# Nanobody mutations at an acidic surface of acyl carrier protein

The target was an acyl carrier protein from Sphingomonadaceae, a member of the family that shuttles growing chains during fatty acid synthesis. The binding site was a largely acidic surface formed by helices and their connecting loops.

Target sequence: MTPADRTRRILREHLGVDAEQLTDDAHLADDLGADSLDPVELALAVEDEFSITVTDDETAACTTVGDWIKLVEGRVG

Starting nanobody: QVKLQESGGGLVQPGESLTLSCAVSVRLSNISDLGWYRQAPGKQREMVASIDYDGSTIYLDSVKGRFTVSRDNTKNTVKLQMNSLKPEDTAIYYCNAIKYRRFGPRNYWGQGTQVTVSS

A model of the two together, with the target as the first chain:
């Protein structure tokens, strides 16, 4: 599976949404119901899945599904 | 954030009916359980009615046959039809959603709507 596909799986599982809701422009808070705990949990999940490190500033900048995918893709090459 | 907004509360006479409505900010297919709780002054919040993903309902014994909970997935709303209201039903009614996440359930609550049944 591509890093993008694996990132969407993490988002789906952690946010409890349907797979078709995970369009690149979907807003985690407004469209997918993410709350203030979700960025912390998602950061831990992507760090574990991809063996990478992300900062609080980087995760705070991720407001859409596409933002999270770009963050992961930039780190795994 | 799952956001819940109740409406439809008010003052009624015994034996009258009210319909409470709750607007939900996400698809109801994303929500495991939806329901209504109430809290009277000096009492603990109690579950009144719930409806799960499959449409199964649970009711507080004292409201069975009088109250009906329903969901409208097209309008992202949950309703509580309250018939044959009694003074004992006077309370603030709260909409509740439970969404299961990977690390356990998350509960979301509305601000509440007052229902007053005159004595």
């Amino acid at each position: 599976m591509t890093p993008a596909d694996r990132t969407r799986r993490i988002l789906r599982e952690h946010l409890g949404v349907d797979a078709e809701q995970l369009t690149d422009d979907a807003h985690l808070a407004d469209d997918l119901g993410a709350d203030s705990l979700d960025p912390v949990e998602l950061a831990l999940a992507v760090e574990d899945e991809f063996s990478i490190t992300v900062t609080d500033d980087e995760t705070a900048a991720c407001t859409t599904v596409g933002d999270w995918i770009k963050l992961v893709e930039g780190r795994v090459g | 954030q799952v956001k819940l907004q109740e409406s439809g509360g008010g003052l009624v006479q015994p034996g009258e009916s009210l319909t409470l409505s709750c607007a939900v900010s996400v698809r109801l297919s994303n929500i495991s359980d939806l329901g209504w709780y109430r809290q009277a002054p000096g009492k603990q919040r109690e579950m009144v009615a719930s409806i799960d993903y499959d449409g199964s309902t649970i009711y507080l014994d004292s409201v069975k046959g009088r109250f009906t909970v329903s969901r409208d997935n097209t309008k992202n709303t949950v309703k509580l039809q309250m018939n044959s209201l009694k003074p004992e039903d006077t309370a603030i009614y709260y909409c509740n959603a439970i969404k299961y996440r990977r690390f356990g359930p998350r509960n979301y609550w509305g601000q509440g709507t007052q229902v007053t049944v005159s004595s």

All structures and outcomes were computed, and none was confirmed by experiment. Residues are numbered sequentially along each chain, without an antibody numbering scheme.

The site comprised target E13–D18, Q21, A29–D35, L37, D38 and E41. In the starting model, the binder's CDR1 loop met target V17, D18, E20 and Q21, while CDR3 directed R101, R102 and R106 at target carboxylates. Each variant added mutations to the parent sequence, meaning the best binder up to that point.

## The CDR1 and CDR3 contacts

When the binder carried V26M, N30D and Y100R, its predicted affinity fell. Binder N30 had rested against target V17 and hydrogen-bonded to Q21, whereas binder V26 and Y100 only grazed the surface. An aspartate may have been repelled by nearby target D18 and D31, but the variant could not be placed reliably, leaving its contacts unknown.

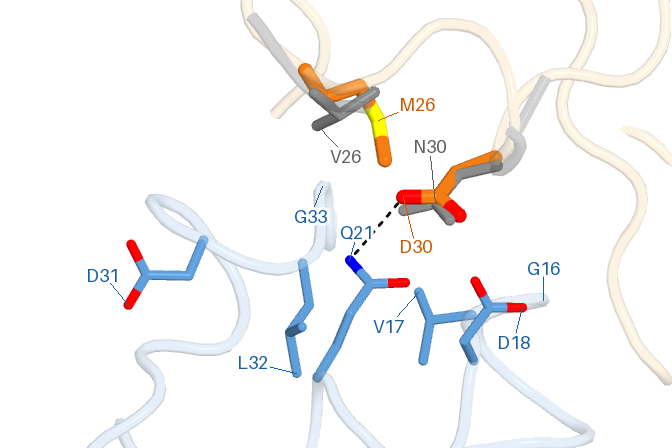
Binder N30D and V26M near target V17, Q21 and D31–G33, with old side chains in gray, new ones in orange and target residues in blue. These views use one predicted model apiece and draw its polar contacts as dashes; a bond that most other predictions lack is treated as absent in the text.

Once the binder acquired R27F and R101S, the complex was predicted to be less stable. Binder R27 had formed a salt bridge with target E20, and binder R101 had engaged target L15, D38 and the G33 backbone. No dependable pose emerged, plausibly because neither replacement could pair its charge with a carboxylate.

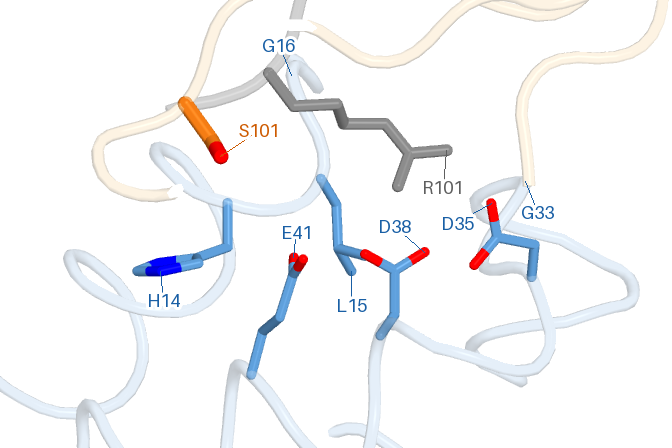
Binder R101S beside target L15, G33, D35 and D38.

With S32N and F103T, the binder gripped the target better in the model, and this variant became the parent sequence. Binder F103 had lain against target H14 and E41; threonine still touched E41 and added a hydrogen bond to it. A small hydroxyl probably suited that carboxylate better than an aromatic ring did, although S32N, which made no persistent contact, may have contributed. Elsewhere, binder Q1 settled against target D35, while binder R101 and R102 lost their packing against target L15 and H14, respectively.

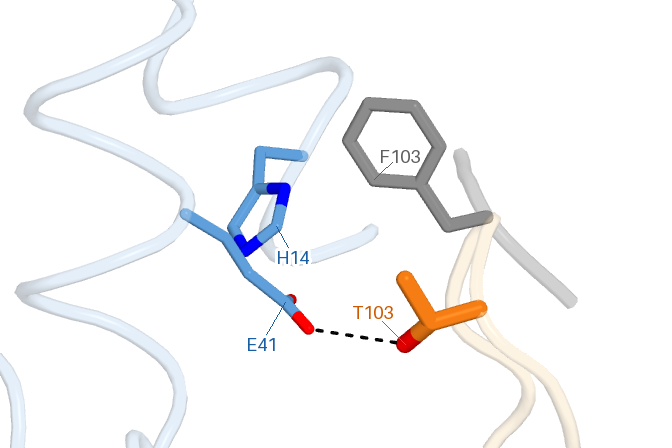
Binder F103T beside target H14 and E41.

R27G and N30M yielded a binder predicted to grip the target far less firmly than the parent sequence, with no well-defined pose. Glycine removed the side chain that now bridged target D18 and E20, and may have loosened CDR1. Methionine was also a poor substitute for the amide bonded to target Q21.

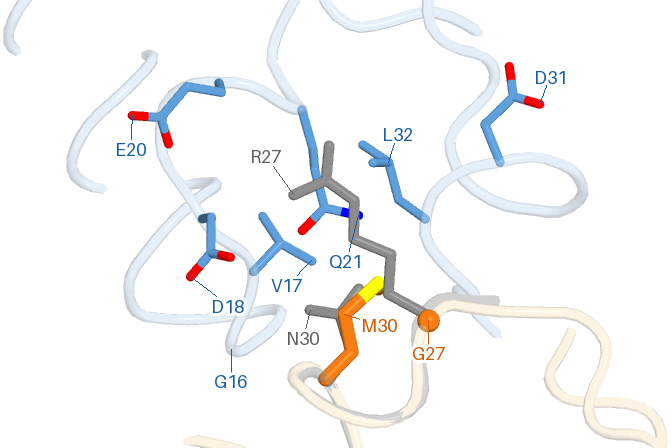
Binder N30M and R27G near target V17, D18, E20 and Q21.

With K99M and Y108L, the modelled binder held the target less firmly. Binder K99 had donated hydrogen bonds to the backbone of target L15 and G16, and binder Y108 had donated one to target D35. Neither nonpolar replacement kept a stable contact, and binder R27 lost its bridge to target D18. New packing of binder V2 and R101 against target G33 and L15 apparently did not compensate.

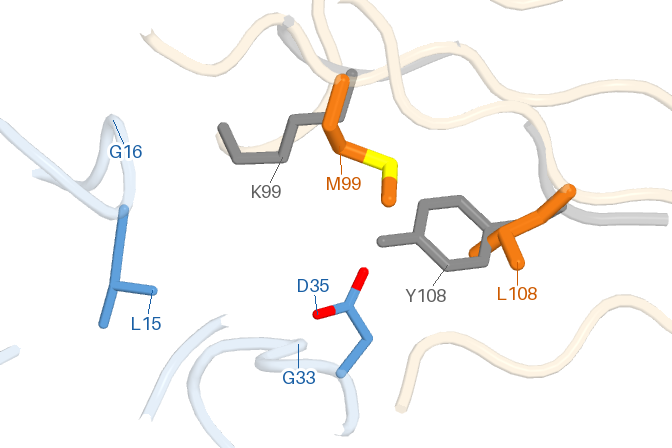
Binder K99M and Y108L near target L15, G16, G33 and D35.

## The target's V17–Q21 patch and the binder's CDR3 tip

When the binder carried N30E and R102E, its computed affinity fell sharply, and its position became uncertain. Binder R102 had no lasting contact in the parent sequence, so a broken salt bridge was an unlikely cause. Placing glutamates near an acidic surface probably created repulsion, and N30E may also have disturbed the contacts with target V17 and Q21.

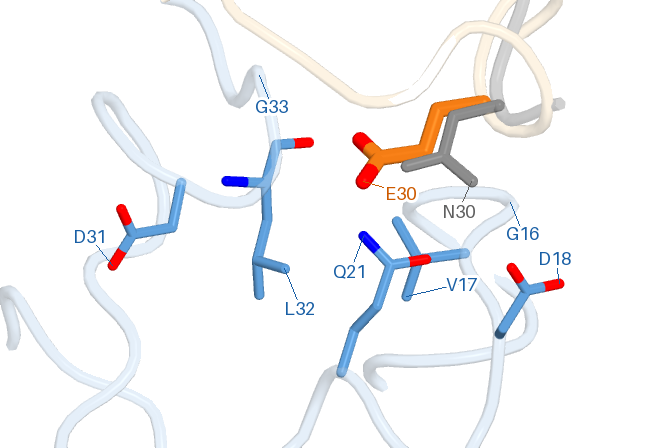
Binder N30E, overlaid on the parent pose, near target V17, D18, Q21 and D31.

Once the binder acquired R27D and N30I, the complex was expected to be much less stable. No reliable arrangement was found. Aspartate reversed the charge that had paired with target D18 and E20, and the isoleucine side chain could not hydrogen-bond to target Q21; either change could have mattered.

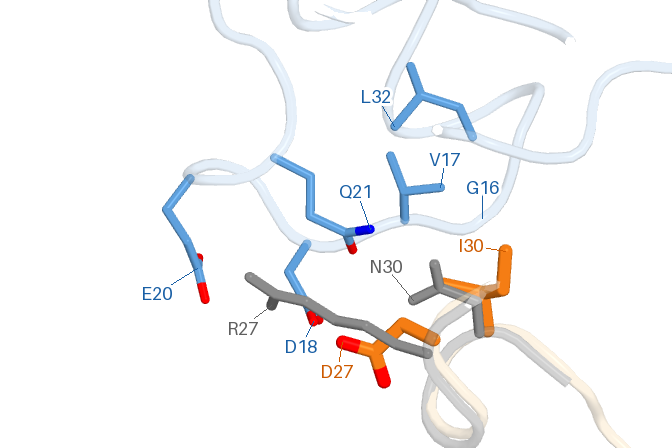
Binder N30I and R27D, overlaid on the parent pose, near target V17, D18, E20 and Q21.

With R102Y and T103G, the predicted grip was far worse, and the binder lacked a clear pose. Glycine removed the hydroxyl and methyl groups that binder T103 had presented to target E41, and may have made CDR3 more flexible. Tyrosine removed a positive charge that could have attracted the target from a distance.

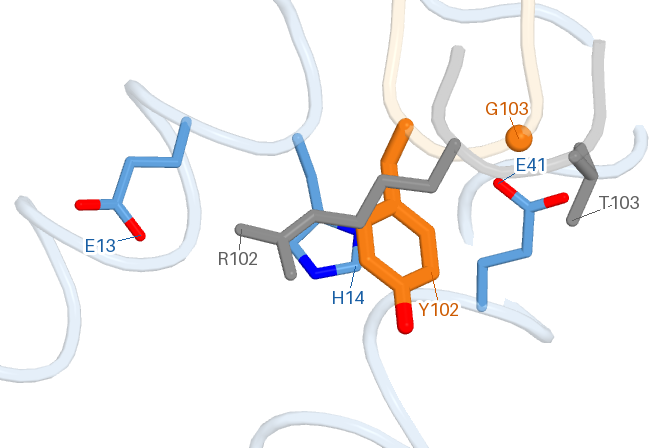
Binder R102Y and T103G near target E13, H14 and E41.

D52S and I98E yielded a binder computed to grip the target more firmly than the parent sequence, and both were carried forward. Neither position, in CDR2 and CDR3 respectively, touched the target consistently before or after, and the net charge was unchanged. The contacts did not explain this gain.

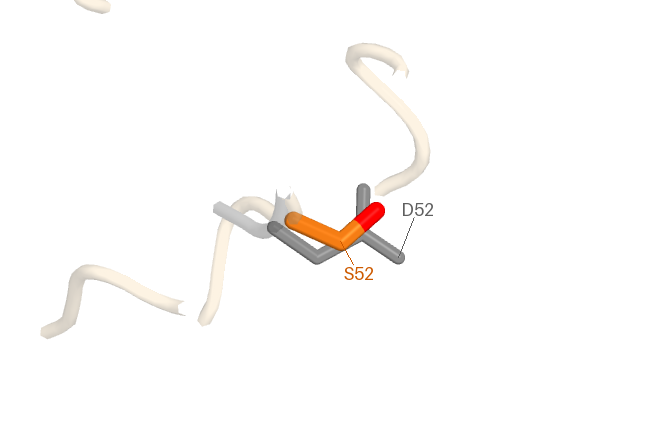
Binder D52S, with no target residue close enough to be drawn.

With R27K and N30E, the binder held the target far less firmly in the prediction and could not be positioned with confidence. Lysine preserved the positive charge, though perhaps not arginine's ability to span target D18 and E20. Glutamate again put an acid near target D18, as a likely source of repulsion.

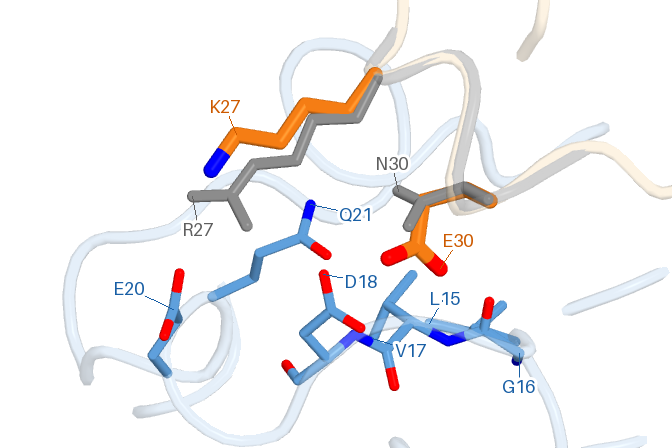
Binder N30E and R27K, overlaid on the parent pose, near target V17, D18, E20 and Q21.

When the binder carried T103G and N107D, its predicted affinity dropped steeply. Binder G103 lost the contact with target E41, while binder D107 added negative charge and, like the asparagine before it, had no regular partner. Binder R106 also stopped packing against target L37. These changes apparently outweighed a hydrogen bond gained between binder S29 and target D18 and a new salt bridge between binder R101 and target D35.

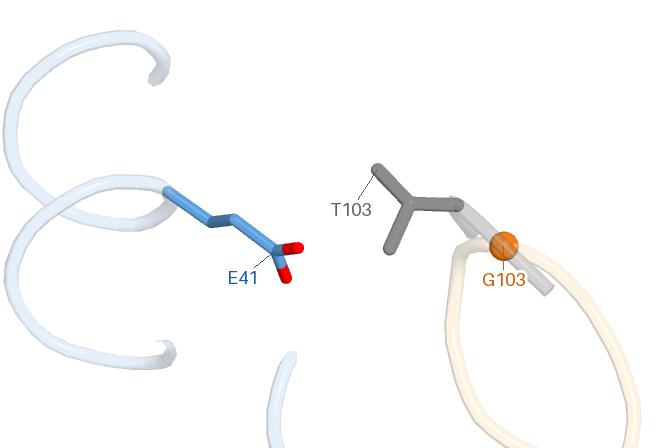
Binder T103G beside target E41.

Once the binder acquired N30S and R106Y, the modelled complex was much less stable and its geometry unresolved. Binder R106 had formed salt bridges with target D35, D38 and E41 while lying against L37. A neutral tyrosine could not balance that acidic cluster, which was a likely cause, although the shorter serine may also have lost contact with target V17 and Q21.

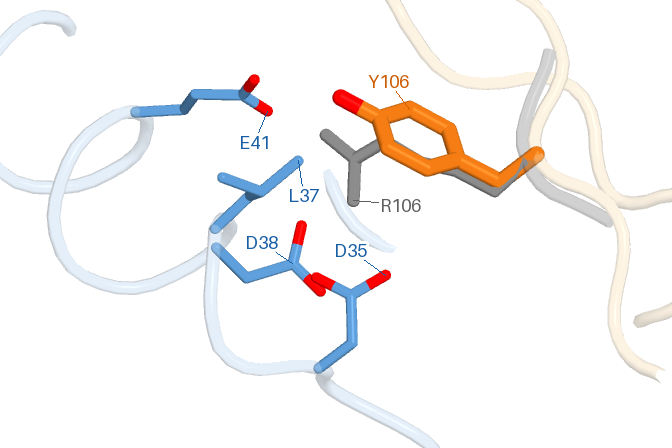
Binder R106Y, overlaid on the parent pose, near target D35, L37, D38 and E41.

## The target's loops and the D35–E41 cluster

With V26Q, R27Q and N30L, the binder was predicted to grip the target far worse, and no trustworthy pose resulted. Binder V26 had only brushed target D31–G33. The likelier costs were the loss of the charge facing target D18 and E20 and of the amide facing Q21.

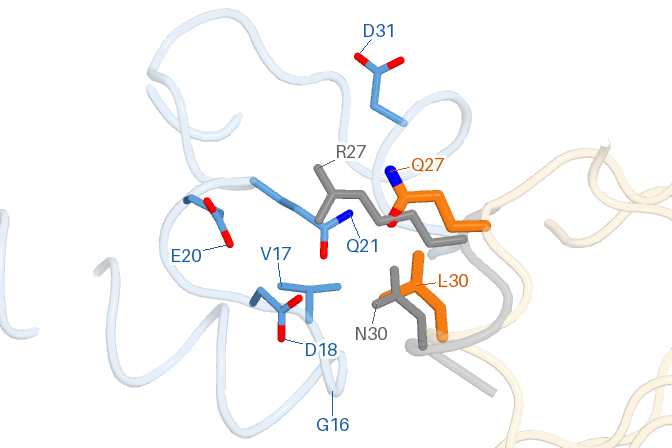
Binder N30L and R27Q near target V17, D18, E20 and Q21.

N30V, Y100R and R102K yielded a binder expected to grip the target more firmly than the parent sequence, which it replaced. The pose shifted. Binder V30 fitted against target V17 and L32, a hydrophobic pair suited to a compact branched side chain, while binder S29 took over the hydrogen bond to target Q21. Binder K102 gained a salt bridge with target E13 and a main-chain hydrogen bond with H14, whereas binder R100 added positive charge but only skimmed target H14–G16.

In the new pose, binder K99 also reached target L32 and G33. Binder Q1 lost its backbone bonds to target A29 and A34, and binder R27 lost its bridge to target D18. The gain could not be assigned to any one mutation.

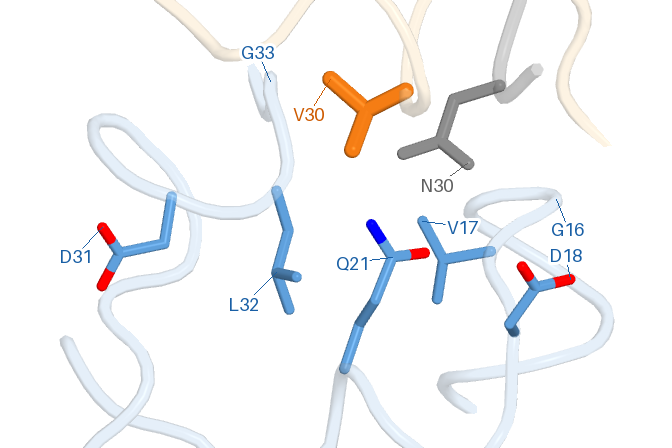
Binder N30V near target V17, Q21 and L32.

With R101K and T103N, the modelled binder held the target far less firmly. Binder K101 kept the salt bridges to target D35 and D38 but lacked arginine's hydrogen bond to the G33 backbone. Binder N103 still bonded to target E41 but no longer packed against it or H14. Binder V30 and K99 also lost packing against target L32 and G33, although binder Q1 regained its bond to target A29. Preserving charge and polarity appeared insufficient without the matching shapes.

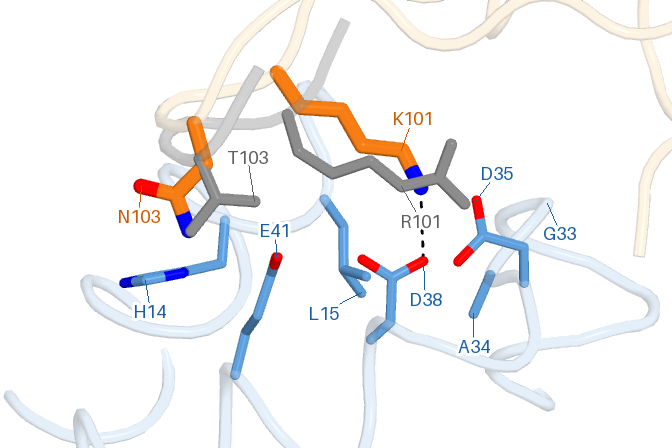
Binder R101K and T103N near target H14, G33, D35, D38 and E41.

When the binder carried R27K and Y53R, its predicted affinity rose, and both mutations entered the parent sequence. Binder R53 reached from CDR2 to hydrogen-bond with the backbone of target G16, where tyrosine had made no sustained contact. Binder K27 had no regular partner, but by then R27 had been bonding only to the backbone of target D31. With its salt bridges already gone, that arginine had probably become easier to replace.

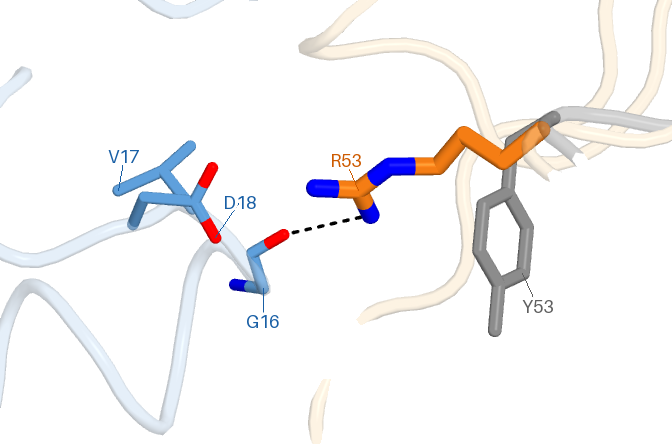
Binder Y53R beside target G16, V17 and D18.

Once the binder acquired K102Q and R106Y, the complex was computed to be much less stable, with no settled orientation. The mutations removed the positive partners of target E13 and of the D35, D38 and E41 cluster. This agreed with the earlier R106Y variant, although neither tested that mutation alone.

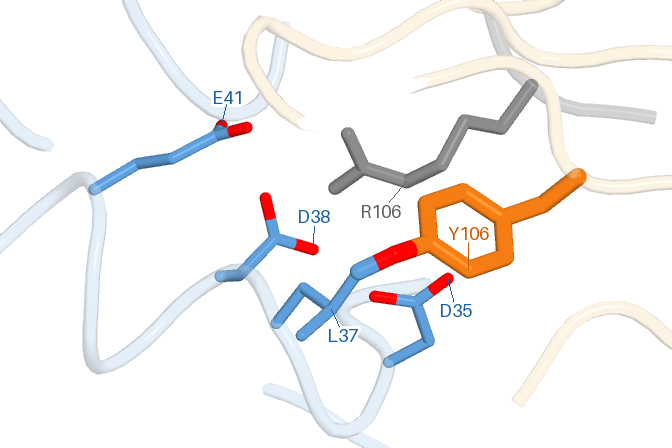
Binder R106Y near target D35, L37, D38 and E41.

With K99Y and T103S, the predicted grip was far worse, and the binder's placement was unreliable. Binder K99 had bonded to the backbones of target L15 and L32, an arrangement that a rigid, bulky ring was unlikely to reproduce. Serine kept a hydroxyl but lacked the methyl group that may have helped threonine fit against target H14 and E41.

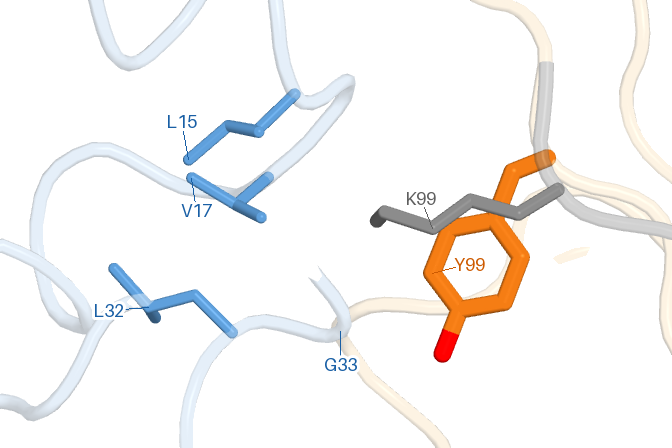
Binder K99Y among target L15, V17, L32 and G33.

V30L, T103V and Y108P yielded a binder predicted to grip the target far less firmly than the parent sequence, without a credible pose. Valine and proline removed the hydroxyls bonded to target E41 and D35, respectively. Proline may also have distorted the base of CDR3, and leucine may have been too large beside target V17 and L32.

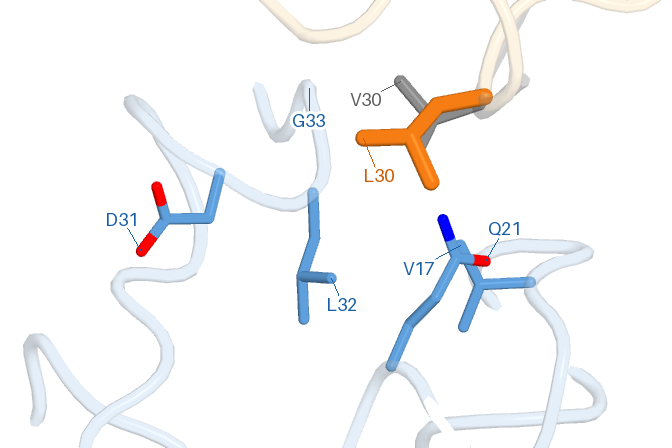
Binder V30L, overlaid on the parent pose, near target V17, Q21 and L32.

## The complete interface

The best design carried R27K, N30V, S32N, D52S, Y53R, I98E, Y100R, R102K and F103T. It was predicted to bind far better than the starting nanobody, and its interface was modelled with confidence.

Final sequence: QVKLQESGGGLVQPGESLTLSCAVSVKLSVINDLGWYRQAPGKQREMVASISRDGSTIYLDSVKGRFTVSRDNTKNTVKLQMNSLKPEDTAIYYCNAEKRRKTGPRNYWGQGTQVTVSS

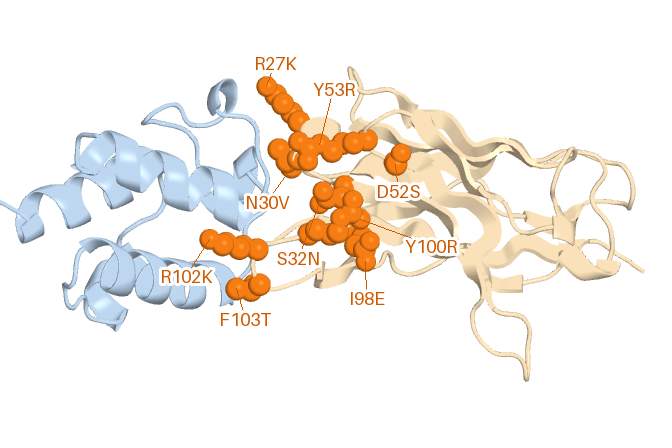
The final complex, with the target in pale blue, the binder in pale orange and side chains that differ from the start as orange spheres.

Because mutations always came in combination, preferences at single positions remained inferences. The predictions favored a positively charged CDR3: R101 facing target D35 and D38, R106 facing those acids and E41, K102 facing target E13, and K99 bonding to the backbones of target L15 and L32. They also favored hydroxyl-bearing residues, T103 against target E41 and Y108 against target D35. Around this core, a compact V30 covered target V17 and L32, while binder Q1, S29 and R53 hydrogen-bonded to target A34, Q21 and G16, respectively.

The predictions disfavored variants with acids at binder positions 27, 30, 102 or 107, neutral replacements for the basic CDR3 residues, or hydrophobic side chains larger than valine at position 30. Variants that replaced T103 or Y108 also fared worse, suggesting that this surface required close shape matching and hydrogen bonding as well as complementary charge.